A minibinder against a STAS/SEC14 domain-containing protein

The surface covered by this binder is a largely helical patch on a STAS/SEC14 domain-containing protein from Pseudomonadota. It is rich in tryptophan, phenylalanine and isoleucine, with a few charged residues among them. The binder is a three-helix protein of 63 residues. All structures and binding effects described here, however plausible, are computed predictions and have not been measured.

Target sequence: MITLETRDNRVEATVFGEFTLADFRAFEEQIEYANRFHGPVRLLLDLRQMISYTIDVAWEELKFTRAHPDAFDRIAILTDDDWLMWIAWIERFFVHAEIRTFTDEDAARAWLDEPATNAAD

Starting binder sequence: SIEEELRALYRKVLEIKKKNPEEAREAFKEEFNAILEKLPEEEQDEAAFLFAKIMAEYKRENQ

Co-folded model of the target and the binder:
């Protein structure tokens, strides 16, 4: 089960229990909507209460991320699962977004609230 | 081969993780970058995708 909230370019997704393909499709639709109206998304993805997911659903998420390199500005992932942390780190090779994993919700929110880095690059 | 290097890296970091998870994360980041930097930029995406496949394979076999 997934809950989704969108405010401007911020999307907040929380997964509870099983992360299903239907949950992923709902997430996908929310990201596409936010992109259309607000540009690149700052995502808070809370996986701390996720109990299970299939490799097939994780693979669909990977393919989505790889197909949409500009959909995100920042991705903050709340997890203490090493496998998910390493997958998240690998995803940096597919996207232009900054991706970080956190165990502390307040730290994740503070990072997502930071102003955009200037065009110093 | 790149696949053999990536498999060897994953096995190495899993062993390090048994003792020191932080060291495993640092070794992974450093060595993964070093492997991919040997490749032309257009090949790095596919190599990263291959590594994700290796990770998924190990997860299935250990569950």
């Amino acid at each position: 089960m997934i809950t989704l909230e969108t405010r401007d370019n911020r999307v907040e997704a929380t997964v509870f229990g099983e992360f299903t393909l239907a949950d992923f499709r709902a997430f996908e639709e929310q990201i596409e909507y936010a992109n259309r109206f607000h540009g690149p998304v700052r995502l808070l993805l809370d996986l701390r209460q996720m109990i299970s997911y299939t490799i097939d659903v994780a693979w669909e998420e990977l393919k989505f991320t790889r197909a949409h390199p500009d959909a995100f500005d920042r991705i903050a992932i709340l997890t203490d699962d090493d496998w998910l942390m390493w997958i998240a780190w690998i995803e940096r090779f597919f996207v232009h977004a900054e991706i970080r994993t956190f165990t502390d919700e307040d730290a994740a929110r503070a990072w997502l609230d930071e102003p955009a880095t200037n065009a110093a690059d | 081969s790149i696949e053999e290097e990536l498999r060897a890296l994953y096995r190495k970091v899993l062993e390090i993780k048994k003792k020191n998870p932080e060291e495993a994360r640092e070794a992974f980041k450093e060595e993964f970058n070093a492997i991919l930097e040997k490749l032309p930029e257009e090949e790095q995406d596919e190599a990263a995708f291959l590594f994700a496949k290796i990770m998924a394979e190990y997860k299935r076999e250990n569950q």

Each variant makes one replacement in the running best, which at first is the starting binder.

Lys17, in the binder's first helix, forms a salt bridge with target Asp82 and rests against target Trp86. Grafting Lys17→Ser onto the running best greatly loosens its predicted grip, and no reliable bound arrangement emerges. Serine is short and neutral, so it probably gives up both the charge pair and the contact with the ring.

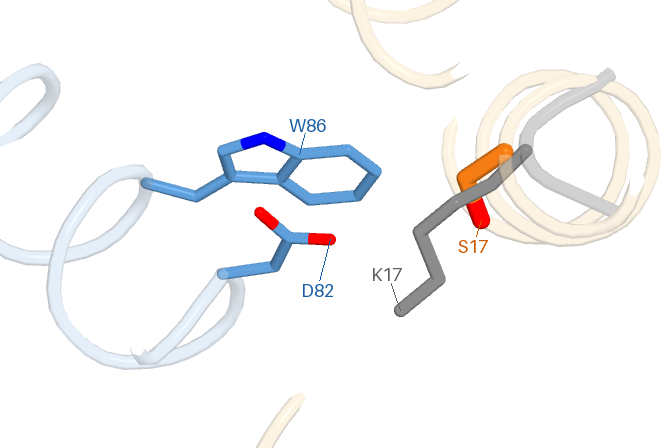
Lys17→Ser is laid onto the earlier design's pose, with the old side chain gray, the new one orange, and target Asp82 and Trp86 blue. Here and below, any dashes link polar atoms that lie close in one sampled model; the text counts only contacts that most of the models share.

Binder Phe49, in the third helix, lies against target Trp59, Arg66 and Phe94. Built from the running best, the Phe49→Met variant is predicted to be the weaker binder. Its placement on the target is uncertain, but a flexible chain may fit between these aromatic neighbours less well than a flat ring.

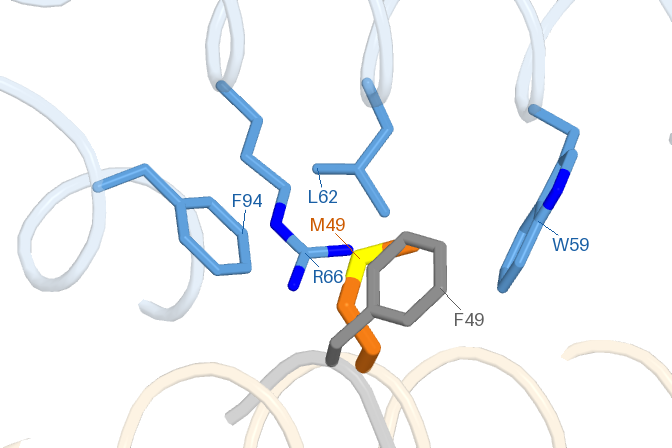
Phe49→Met is shown with target Trp59, Leu62, Arg66 and Phe94.

One turn along, binder Lys53 touches target Trp59. Engineered into the running best, Lys53→Val sharply loosens predicted binding and leaves no trustworthy model of the complex. Lysine can lay its long methylene chain across an indole ring, whereas valine, branched at its beta carbon, probably lacks the reach and suits a helix less well.

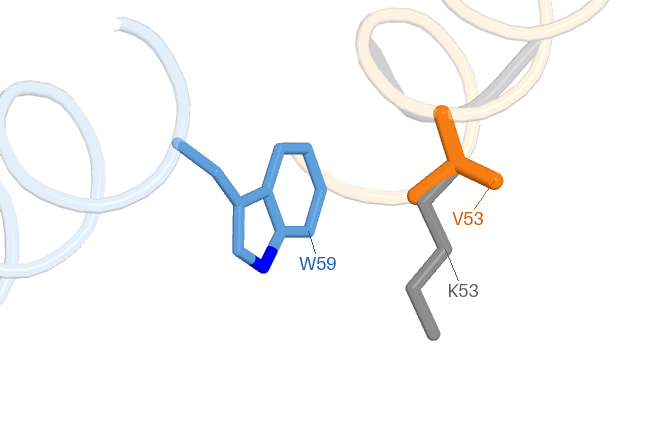
Lys53→Val is laid onto the earlier design's pose beside target Trp59.

Lys53→Ile puts a larger hydrophobic residue in place of the same lysine beside target Trp59. Predicted affinity is much reduced, and the binding mode is again unresolved. Isoleucine shares valine's beta branch and lack of charge, which suggests that hydrophobicity alone cannot substitute for lysine's shape or charge.

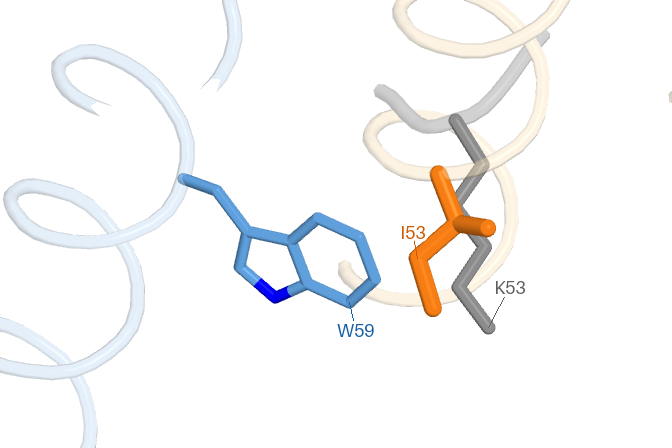
Lys53→Ile is shown with target Trp59.

Near the end of the third helix, binder Lys59 sits against target Tyr53, Ile55 and Trp83. Lys59→Glu renders the binder far less sticky in the prediction, with no dependable placement. A shorter, negative side chain is probably a poor partner for these nonpolar surfaces and electron-rich rings.

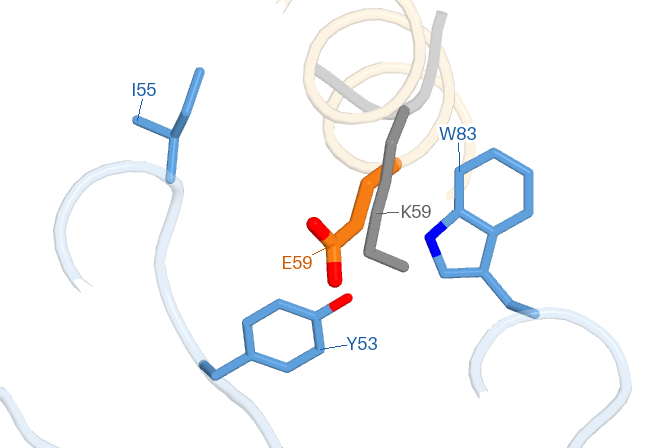
Lys59→Glu is shown with target Tyr53, Ile55 and Trp83.

Asn33, in the binder's second helix, only grazes target Trp89 and Phe93. Grafting Asn33→Asp onto the running best greatly improves its predicted grip. The aspartate lies against target Trp89, hydrogen-bonds to it and forms a salt bridge with target Arg92, while binder Arg25 gains packing against target Asp82. The likely benefit is a complementary charge added with almost no change in size. This variant becomes the running best.

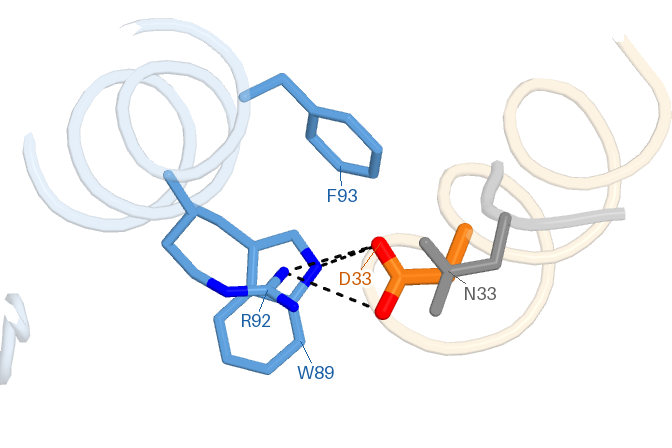
Asn33→Asp is shown with target Trp89, Arg92 and Phe93.

The adjacent binder residue, Phe32, nestles among target Trp89, Ile90 and Phe93. The Phe32→Tyr variant, built from the new running best, is predicted to be much the weaker binder. No convincing complex results, perhaps because the added hydroxyl crowds a nonpolar site or is buried without a partner.

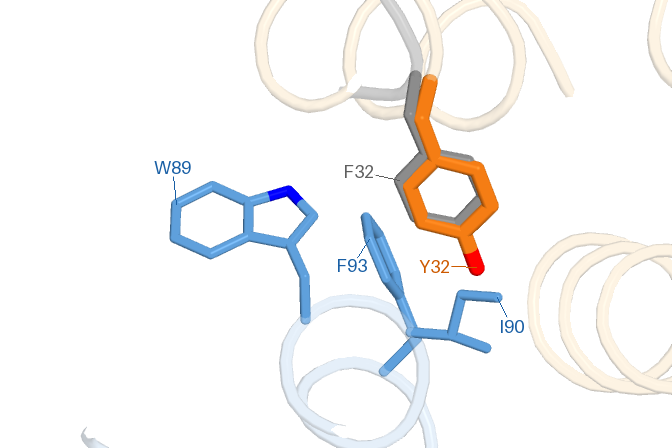
Phe32→Tyr is shown with target Trp89, Ile90 and Phe93.

In the running best, binder Arg60 touches target Ile55 and forms a salt bridge with target Asp56. Introducing Arg60→Leu greatly loosens modelled binding. Leucine keeps the contact with the isoleucine but cannot pair with the aspartate, so the lost salt bridge is the likely cause.

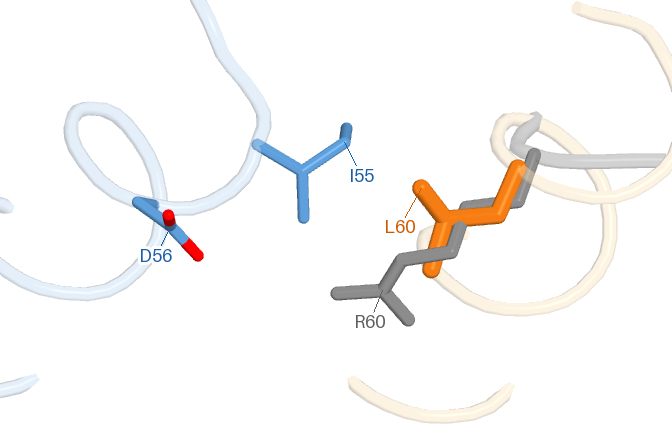
Arg60→Leu is shown with target Ile55 and Asp56.

Lys59→Arg exchanges the binder lysine that meets target Tyr53, Ile55 and Trp83. Predicted affinity is essentially unchanged, and the lysine stays. Arginine keeps all three contacts and adds a hydrogen bond to target Tyr53, while binder Arg25 loses its packing against target Asp82. Taken with the glutamate result, this suggests that either long, positive side chain serves.

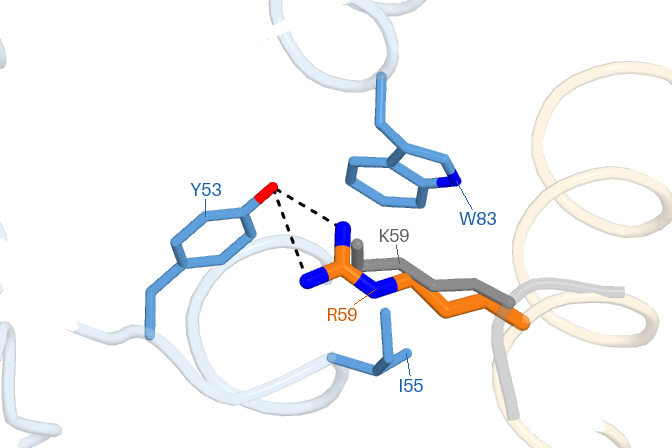
Lys59→Arg is shown with target Tyr53, Ile55 and Trp83.

Binder Phe51, in the third helix, contacts target Ile90. Phe51→Trp is predicted to make the binder far less sticky, and its position on the target becomes uncertain. The larger indole may not fit between the target and the binder's own helices.

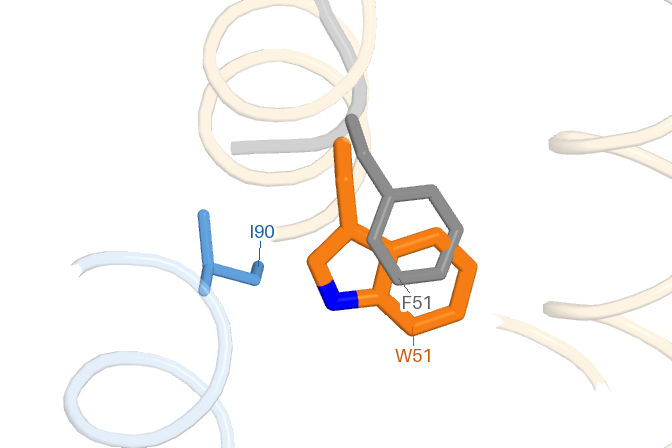
Phe51→Trp is laid onto the earlier design's pose beside target Ile90.

With Asp33 in the binder, its Phe49 touches target Trp59, Leu62, Arg66 and Phe94. Grafting Phe49→Met onto this running best loosens its predicted grip, as it did in the starting binder. Methionine reaches the same residues, but binder Arg25, Ala48 and Met55 lose packing against target Asp82, Phe93 and Ile90, respectively. The rigid ring may help to seat the wider interface.

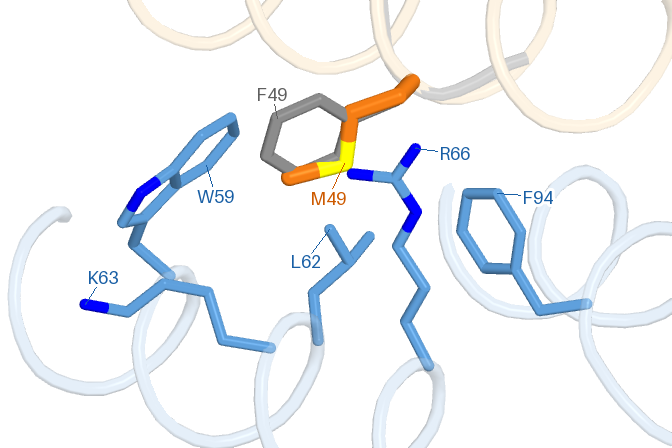
Phe49→Met is shown with target Trp59, Leu62, Lys63, Arg66 and Phe94.

The Phe49→Leu variant replaces that same ring, amid target Trp59, Leu62, Arg66 and Phe94, with a branched aliphatic group. It is predicted to be a far weaker binder than the running best. Leucine misses target Leu62, and binder Arg25 and Met55 again lose packing against target Asp82 and Ile90. Reach and flatness both seem to matter, with methionine supplying only the first and leucine neither.

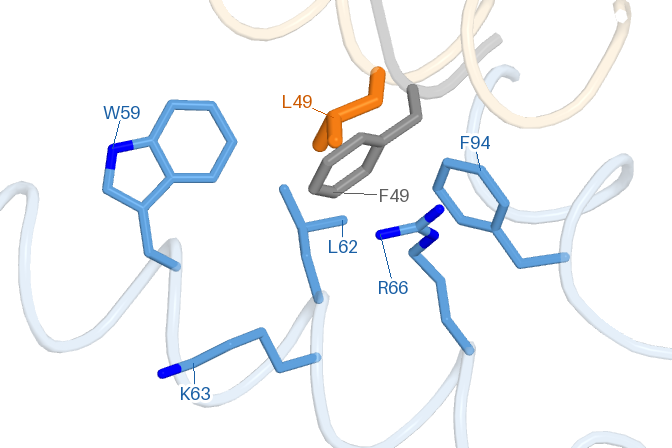
Phe49→Leu is shown with target Trp59, Leu62, Lys63, Arg66 and Phe94.

Phe51→Met alters the binder residue that rests on target Ile90. Engineered into the running best, it tightens predicted binding and is carried forward alongside Asn33→Asp. Methionine touches the same isoleucine, so the contacts do not explain the gain. Given the tryptophan result, a slimmer, more adaptable side chain may fit a confined space better.

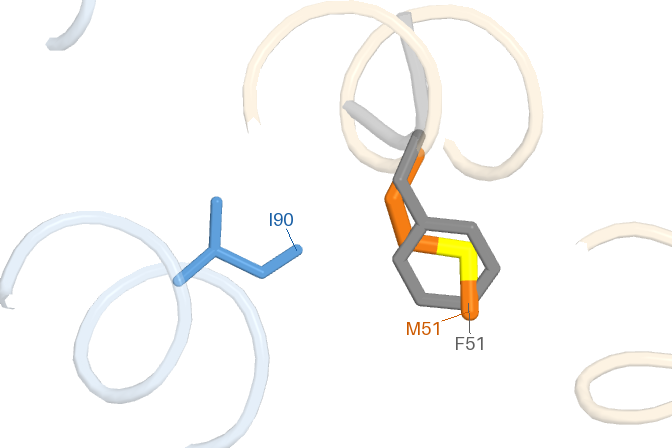
Phe51→Met is shown with target Ile90.

Binder Asp33 holds a hydrogen bond to target Trp89 and a salt bridge to target Arg92. After Asp33→Glu, predicted affinity is greatly reduced. Glutamate still touches the tryptophan but makes neither polar interaction, and binder Gln44, Ala52 and Met55 lose contact with target Phe93, Trp59 and Trp83, respectively. The charge is the same, so the extra methylene probably carries the carboxylate out of position.

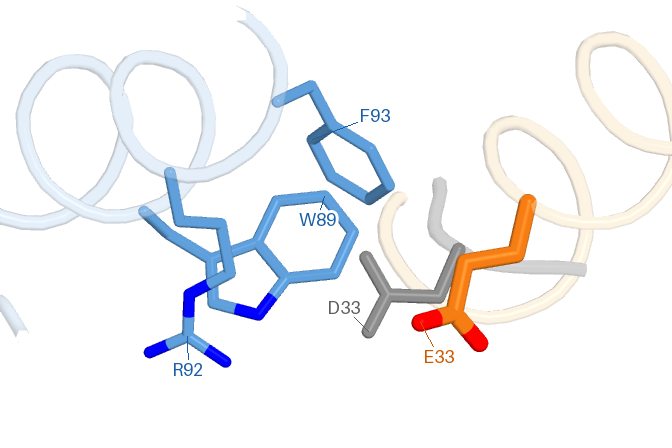
Asp33→Glu is shown with target Trp89, Arg92 and Phe93.

Pro21, at the start of the binder's second helix, just brushes target Asp82. Pro21→Ser renders the binder much less sticky in the prediction, without a credible bound arrangement. So slight a contact does not account for this, though proline may help to set the start of the helix.

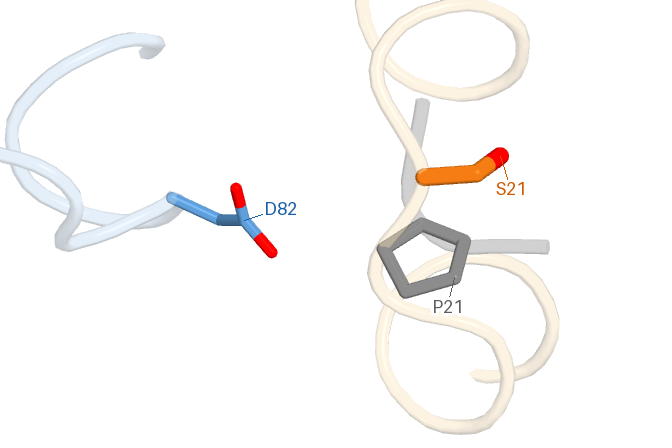
Pro21→Ser is laid onto the earlier design's pose beside target Asp82.

Binder Ala56, in the third helix, makes only glancing contact with target Ile55 and Trp83. Grafting Ala56→Ile onto the running best loosens its predicted grip. Isoleucine reaches target Ile55, Ala58, Trp59, Leu62 and Trp83, and binder Ala24 gains contact with target Trp86. However, binder Phe49 and Ala52 part from target Trp59, and binder Arg60 loses its salt bridge to target Asp56. The added bulk seems to displace more useful interactions than it creates.

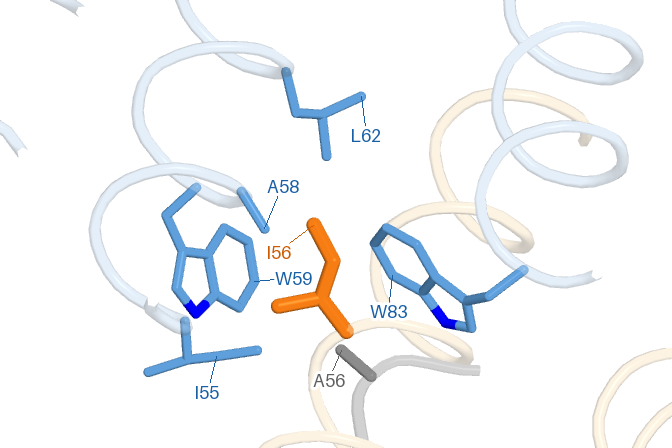
Ala56→Ile is shown with target Ile55, Ala58, Trp59, Leu62 and Trp83.

The best design overall carries Asn33→Asp + Phe51→Met and is predicted to bind far better than the starting binder, through a confidently modelled interface.

Final binder sequence: SIEEELRALYRKVLEIKKKNPEEAREAFKEEFDAILEKLPEEEQDEAAFLMAKIMAEYKRENQ

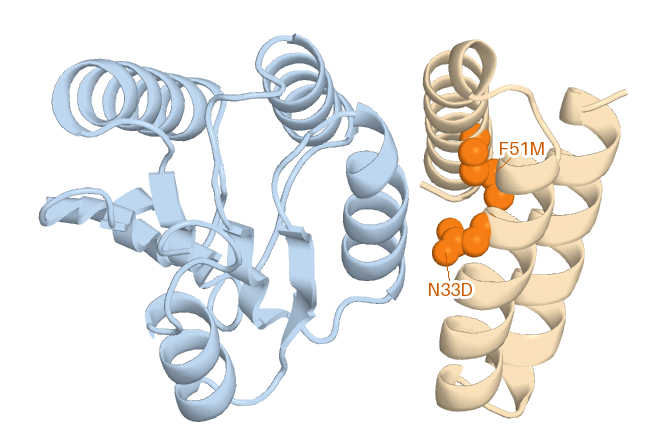
The whole final complex is shown with the target pale blue, the binder pale orange, and the side chains from Asn33→Asp + Phe51→Met as orange spheres.

Against this target, the predictions favor a closely fitted hydrophobic face supported by well-placed charges. Binder Phe28, Phe32, Phe49 and Met55 cover the target's aromatic and aliphatic side chains, with phenylalanine preferred over the alternatives tried at 32 and 49. The binder does best with methionine at 51, a small alanine at 56, lysine at 53, lysine or arginine at 59, and proline at 21. Its favored charges are Lys17 facing target Asp82, Arg60 facing target Asp56, and a short aspartate at 33 for target Trp89 and Arg92. Binder Arg25 also pairs with target Asp82, and binder Asp45 and Glu46 with target Arg66, though no variant tests them.

The predictions disfavor removing the binder's salt bridges at 17 and 60, lengthening the acid at 33, adding a hydroxyl at 32, and placing a beta-branched residue at 53 or an acid at 59. They also disfavor extra bulk at 51 or 56, even where the larger side chain touches more of the target.